A phenylalanine on one of its helices, with small, polar and charged residues around it, marked the binding site on the target, a helix-turn-helix protein from cyanobacteria.

Target sequence: MMKTSKPQQTQATVLKQIRETLSLTQFEFAAKTGISLSTIQRAESGQREPNLSYEQWKKFTSIARQAGFDPEKLPDRLSEKVAI

Starting minibinder, 73 residues: SFFIEKFLNSMSSEELISLFNKVADKGPFDAFSDEFLQKVGQRYVSLKESGDIEELIKLVKEFLVSYFKKILN

In silico complex, binder last:
Amino acid sequence: MMKTSKPQQTQATVLKQIRETLSLTQFEFAAKTGISLSTIQRAESGQREPNLSYEQWKKFTSIARQAGFDPEKLPDRLSEKVAI
Amino acid sequence: SFFIEKFLNSMSSEELISLFNKVADKGPFDAFSDEFLQKVGQRYVSLKESGDIEELIKLVKEFLVSYFKKILN
């Protein structure tokens, strides 16, 4: 059974994949989640795993569901470069 | 700085939105507080969802003037 065939060299982070699935800019994503733009930029570049407040987490999970993802099945790190 | 305003005032609504989307997707935003960006962003999303296009374009132009004044200085 094939698990993966793709090098990880150009894979977008989990957070970026969710945002782009809904065609949201970073600016819009920040507005909808309450996560600061600097935090989003660092997380999407893979520089730092974001620390979300409970309120930010709730808004993020609502958006992830709109994008067609089950938040409980997402990778443990939003800044990880892994296909979802 | 008044050149920034003249340039942006000469742009069509479609051109302003296109420019805004490019800025909004990538930044940089370091010159602005998180609170300011959140407030502008929340108003932008609200106006876009309600279809108030005249207020949306006004907000976009005001933001882009402020944005380019700060990042080019």

All structures were computer predictions, and each effect on binding was estimated from those models rather than measured.

In the starting model, target Phe27 was surrounded by binder Phe20, Ala24, Phe29, Val40 and Phe63. Binder Asp25, Lys48 and Glu49 formed salt bridges with target Arg19, Glu28 and Lys32, respectively. Each round mutated the parent sequence, meaning the best binder so far, and was compared with it.

The first round combined Q38S and G41E, and the modelled interface deteriorated sharply. In the third helix of the binder, Gln38 had hydrogen-bonded to the backbone of target Ala30 and Ile35, while Gly41 had grazed target Phe27 and Ala31. Serine may have been too short for those bonds, or glutamate too bulky and charged for that nonpolar spot. The variant could not be placed reliably, so its contacts were unknown.

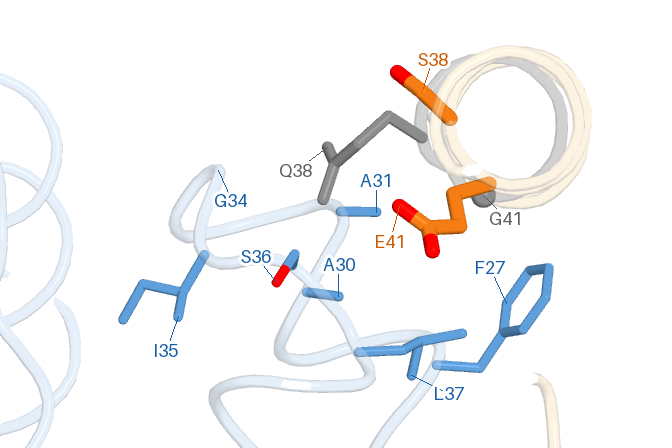
G41E and Q38S near target Phe27, Ala30, Ala31 and Ile35, with old side chains in gray, new ones in orange and target residues in blue. Each close-up shows one of several predicted models, with close polar atoms joined by dashes; the text follows the consensus of the predictions, so the two can differ.

L37A with V45F underperformed badly in silico. Binder Leu37 had rested against the target's own Leu37, and binder Val45 against target Glu28. No dependable complex emerged; the pair plausibly opened a gap at one point on the third helix and crowded another.

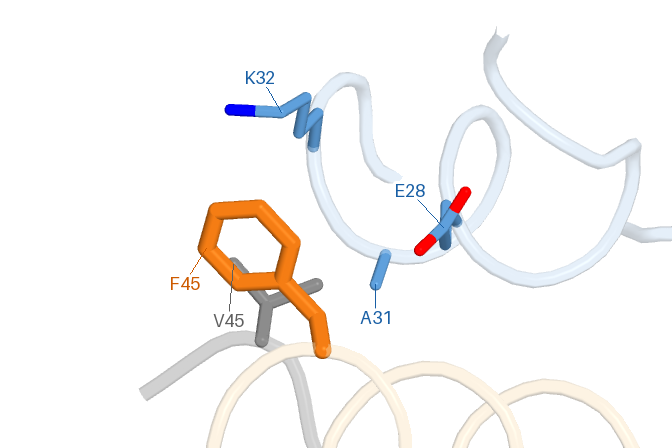
V45F beside target Glu28, Ala31 and Lys32.

Next came N21S, F29Y and Q42V, which together were expected to hurt binding. The binder's loop residue 29 kept target Leu37 but lost Phe27, perhaps because a hydroxyl suited that nonpolar surface poorly. Binder Ser21 gave up a faint contact with target Thr25, while Val42 still met target Ala31. The binder also lost Ala24's backbone hydrogen bond to target Phe27 and Asp25's salt bridge.

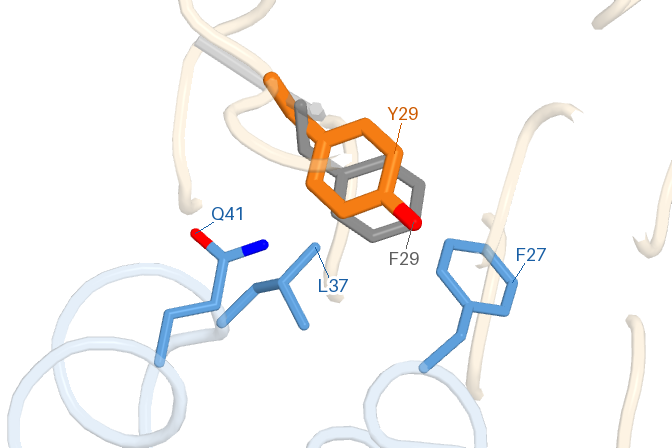
F29Y with target Phe27, Leu37 and Gln41.

With F20V and L37V, the modelled interface became far poorer. The original side chains had covered target Phe27 and Leu37, respectively. Valine preserved hydrophobicity but had less reach and is less favorable in a helix, possibly explaining why no trustworthy binding position was found.

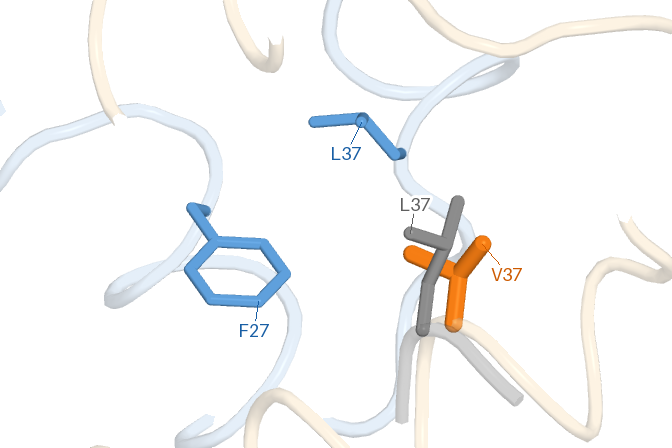
L37V opposite target Phe27 and Leu37.

A24S and D25T, at the end of the binder's second helix, underperformed in silico. Ser24 still touched target Phe27 but lacked alanine's backbone hydrogen bond and its contact with target Thr25. Uncharged Thr25 on the binder could not form the salt bridge to target Arg19. Binder Phe29 and Leu37 also lost hydrophobic contacts, suggesting a wider shift.

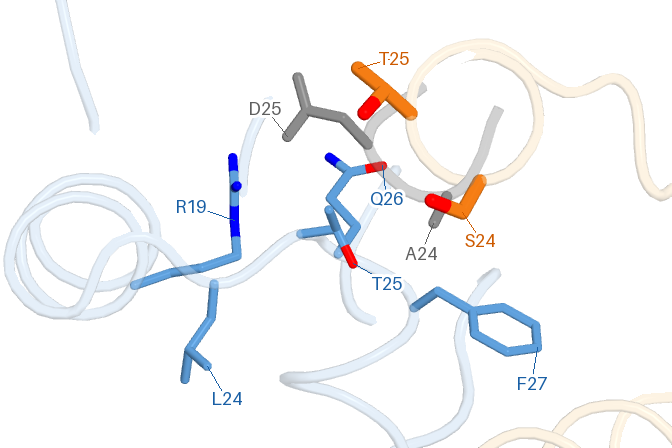
A24S and D25T near target Arg19, Thr25, Gln26 and Phe27.

Pairing A24V with Q38E was expected to hurt considerably, and left the binder's placement uncertain. Binder Ala24 had lain close enough to target Phe27 for their backbones to bond, leaving perhaps little room for a branched side chain. Glutamate at binder position 38 lacked the amide with which glutamine could donate hydrogen bonds to the target backbone.

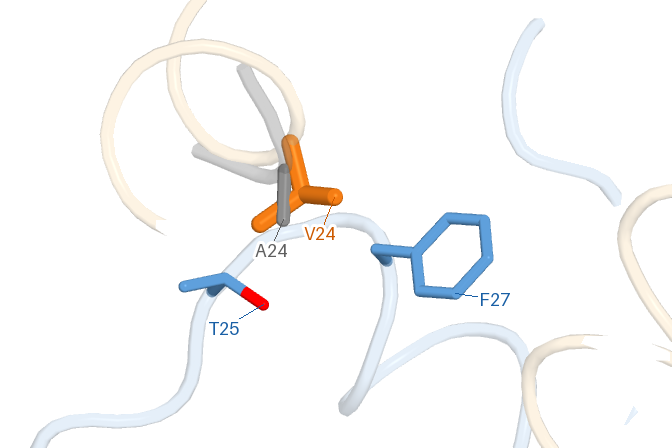
A24V, superimposed on the parent's pose, beside target Thr25 and Phe27.

After Y44S and V45A, the modelled interface deteriorated severely. Both original residues had leaned on target Glu28, next to its salt bridge with binder Lys48. Shrinking them may have stripped away supporting packing, although the prediction was too uncertain to show it.

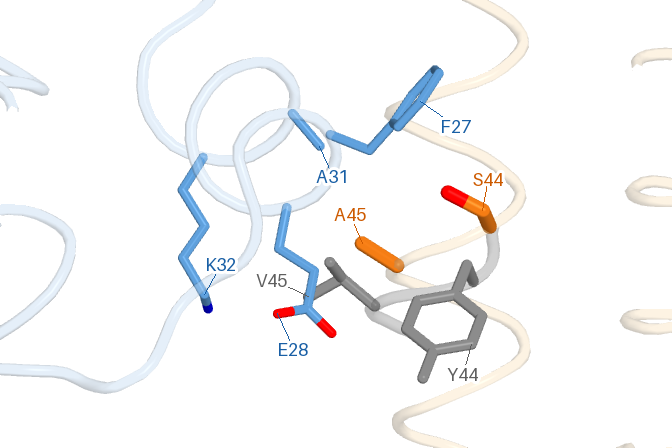
V45A and Y44S facing target Phe27, Glu28, Ala31 and Lys32.

The V40W and V45T variant fell far below the parent sequence in silico, without a credible docked structure. Binder Val40 had touched target Phe27, where tryptophan may have been too large. Threonine retained the shape of binder Val45 but introduced a hydroxyl into its packing against target Glu28.

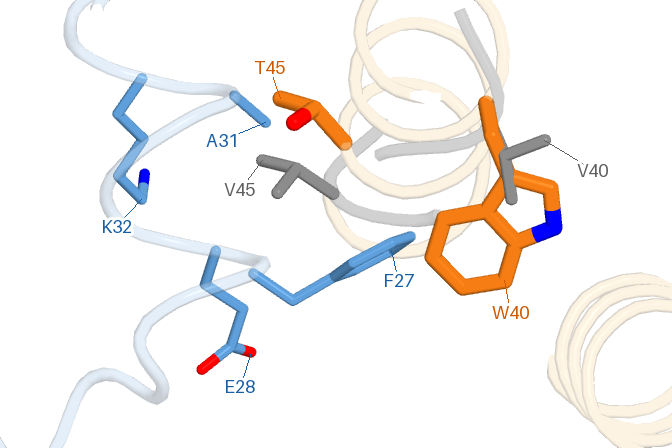
V45T and V40W, superimposed on the parent's pose, near target Phe27, Glu28, Ala31 and Lys32.

G27S, D34N and Q42M were collectively expected to hurt. Binder Ser27, like glycine, only brushed target Gln41, and Asn34 kept aspartate's contact with target Ser36. Binder Met42 had less contact with target Ala31 than glutamine had. Farther away, Ala24's backbone bond and Asp25's salt bridge vanished from the binder, which these modest local changes did not readily explain.

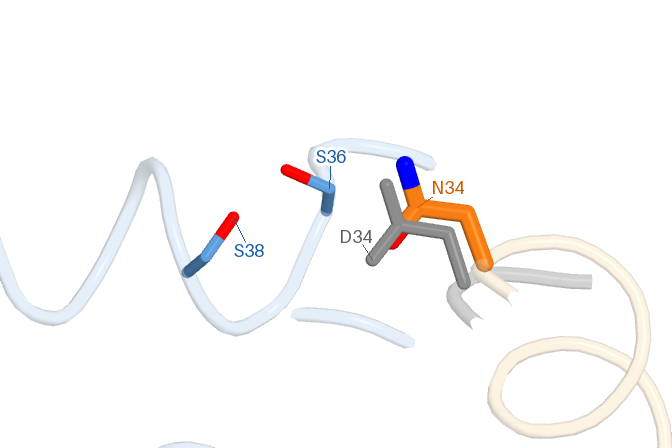
D34N beside target Ser36 and Ser38.

The modelled interface also deteriorated with F20Y and F63L. Both new side chains still reached target Phe27, but binder Ala24 and Phe29 no longer did. An added hydroxyl or the smaller leucine may have reshaped the pocket around that ring.

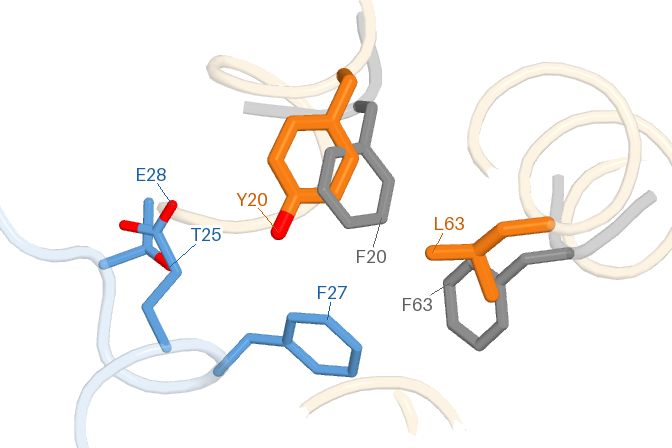
F20Y and F63L around target Thr25, Phe27 and Glu28.

G27I with F29T outperformed the parent sequence in silico. Where binder Gly27 had offered almost no contact, isoleucine packed against target Phe27 and Leu37 and made a backbone hydrogen bond with target Gln41. Binder Thr29 relinquished Phe27 but touched target Leu37 and Ser38. The loop's hydrophobic bulk had thus moved to a position that apparently served the patch better. Binder Asp25 traded its salt bridge for a hydrogen bond to the backbone of target Gln26, and Ala24 lost its backbone bond. Both mutations were carried forward.

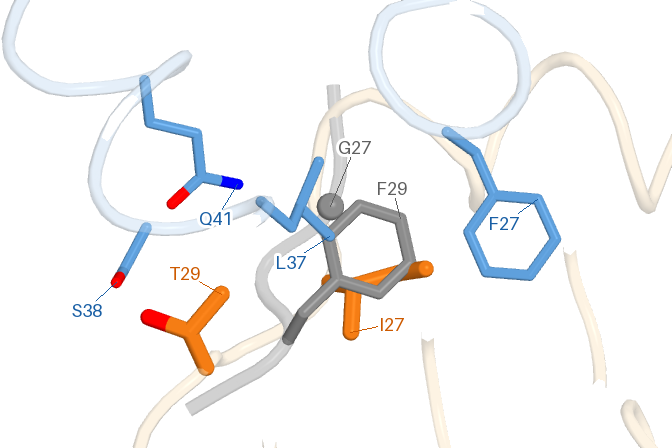
F29T and G27I with target Phe27, Leu37, Ser38 and Gln41.

On this background, L37M, Y44I and K48R were expected to hurt greatly. Binder Leu37 had been touching both Phe27 and Leu37 of the target, while Tyr44 and Lys48 had engaged target Glu28. Hydrophobicity and charge were broadly conserved, so shape may have mattered, but there was no reliable complex to inspect.

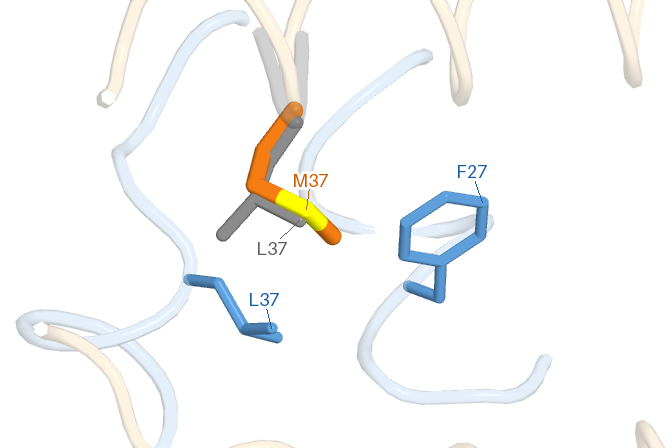
L37M, superimposed on the parent's pose, near target Phe27 and Leu37.

The combination of I27K, V40T and Q42M underperformed in silico. Binder Lys27 lay against target Gln41, abandoning isoleucine's contacts with target Phe27 and Leu37, as might be expected of a charge beside a hydrophobic patch. Binder Thr40 retained target Phe27, whereas Met42 only skimmed target Ala31. Binder Pro28 picked up a contact with target Leu37, but binder Leu37 lost its own.

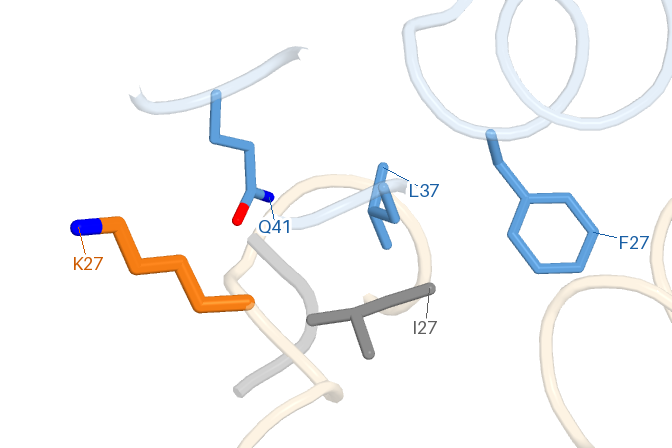
I27K beside target Phe27, Leu37 and Gln41.

D25M and T29Y made the modelled interface worse. Methionine could not reproduce binder Asp25's side-chain hydrogen bond to the backbone of target Gln26. Binder Tyr29 left target Leu37 and lay along target Ser38, Gln41 and Arg42, possibly because Ile27 now occupied the space a ring would need.

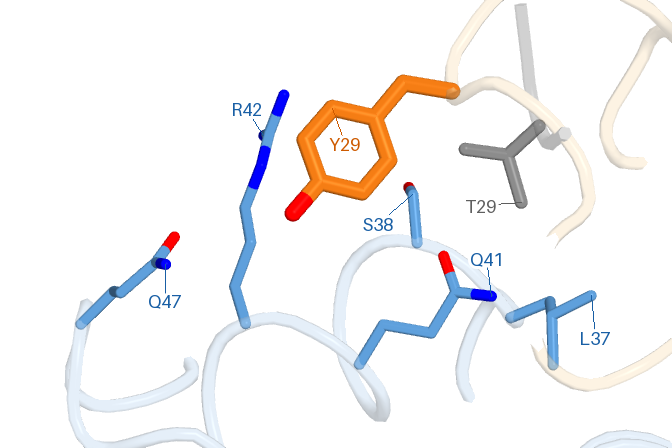
T29Y among target Leu37, Ser38, Gln41, Arg42 and Gln47.

A large loss in predicted binding followed F20Y, N21D and D25L, with no well-defined complex. Leucine removed the binder carboxylate that had bonded to target Gln26. The other mutations added a hydroxyl next to target Phe27 and a charge near target Thr25, and any of the three could have contributed.

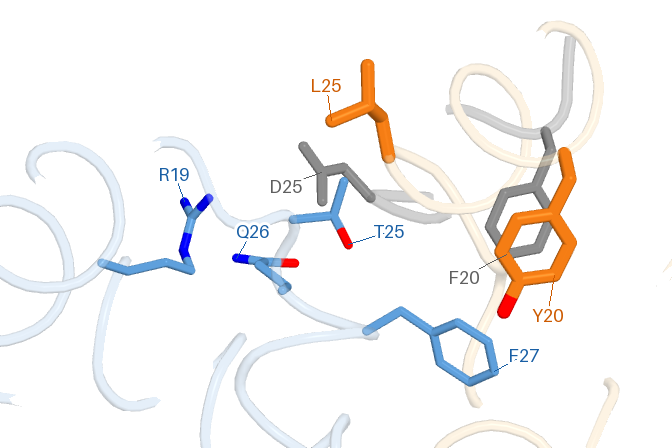
D25L and F20Y near target Arg19, Thr25, Gln26 and Phe27.

T29F together with Q38M underperformed in silico. Binder Phe29 met target Arg42 instead of Leu37 and Ser38, again suggesting that a ring no longer fitted the loop. Binder Met38 exchanged glutamine's hydrogen bonds for packing against target Ala30 and Gly34, and binder Asp34 gained a hydrogen bond to target Ser38.

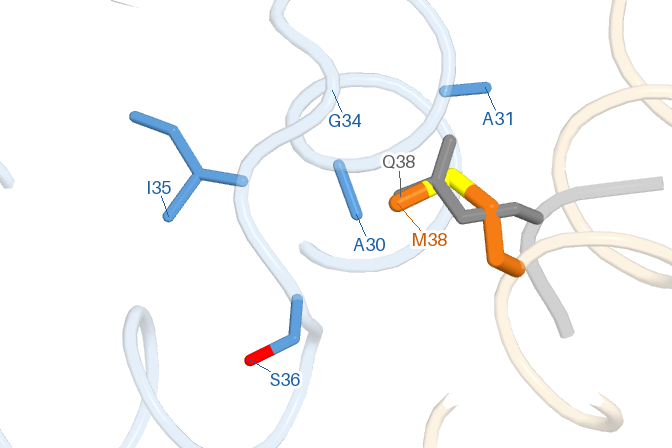
Q38M beside target Ala30, Ala31, Gly34, Ile35 and Ser36.

When Q38M was paired with F20M, the modelled interface improved. Binder Met38 again covered target Ala30 and Gly34, small residues that suit a flexible nonpolar partner, and Met20 maintained the contact with target Phe27. Binder Ala24 regained target Thr25, while Thr29 and Asp34 hydrogen-bonded to target Gln41 and Ser38, respectively. Glutamine's bonds were therefore dispensable here, although neither methionine was tested alone. Both entered the parent sequence.

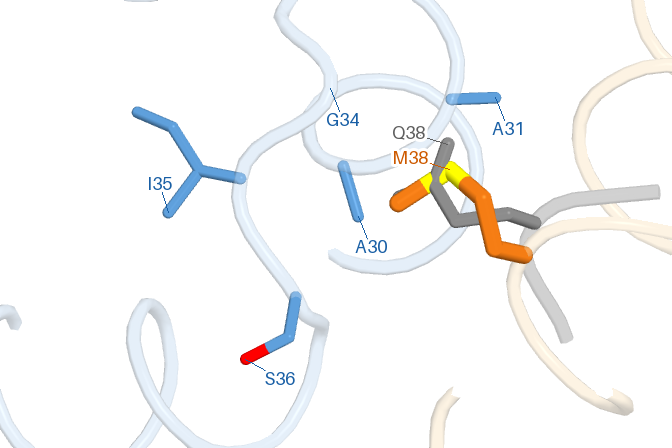
Q38M with target Ala30, Gly34 and neighboring residues.

A24G, D34E and V65A were expected to help, and all were kept. Binder Gly24 gave up alanine's packing but restored the backbone hydrogen bond to target Phe27, perhaps by allowing a closer approach. The longer Glu34 of the binder kept the bond to target Ser38 and reached the backbone of target Leu37 and Ser38, at a helix start where free amide groups welcome a carboxylate. Binder position 65 made no lasting target contact in either form. The Asp25 salt bridge returned, and binder Leu37 and Phe63 gained contact with target Phe27, while binder Tyr44 lost it and Thr29 lost its bond to target Gln41.

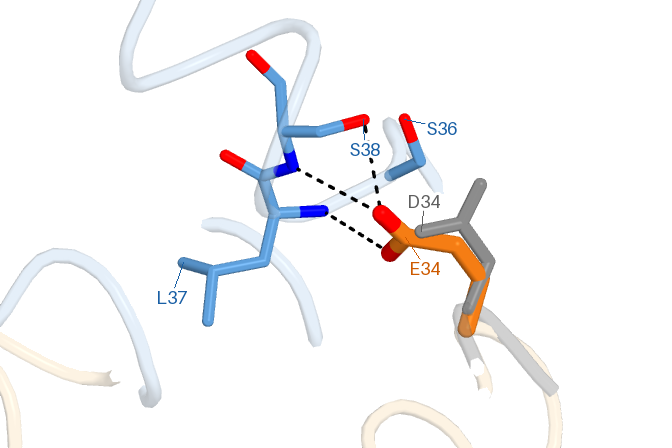
D34E beside target Ser36, Leu37 and Ser38.

This variant was the best overall. Carrying F20M, A24G, G27I, F29T, D34E, Q38M and V65A, it had a confidently predicted interface and far outperformed the starting binder in silico.

Final sequence: SFFIEKFLNSMSSEELISLMNKVGDKIPTDAFSEEFLMKVGQRYVSLKESGDIEELIKLVKEFLASYFKKILN

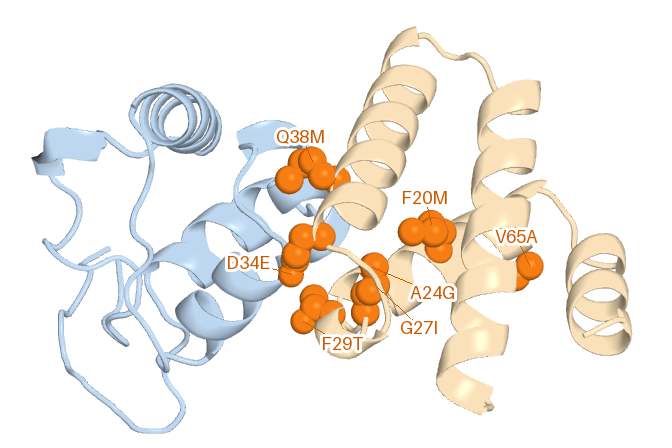
The final complex, with the target in pale blue, the binder in pale orange and side chains that differ from the start as orange spheres.

Because mutations always came in groups, the lessons for single positions remained inferences. The predictions favored a hydrophobic enclosure for target Phe27, built from binder Met20, Ile27, Leu37, Val40 and Phe63, with Ile27 and Leu37 also covering target Leu37. They favored minimal bulk at binder position 24, a small polar residue at 29 alongside Ile27, and a flexible nonpolar one at 38 over target Ala30 and Gly34. Around this core, binder carboxylates at 25 and 34 engaged target Arg19 and the backbone of Gln26, Leu37 and Ser38. Binder Tyr44 and Val45 packed against target Glu28, while Lys48 and Glu49 complemented the charges of target Glu28 and Lys32.

The models disfavored variants that replaced binder Leu37 or Val45, removed the charge at 25, enlarged residue 24, or put a ring at 29 once Ile27 was present. They likewise argued against placing new hydroxyls or charges in the pocket around target Phe27.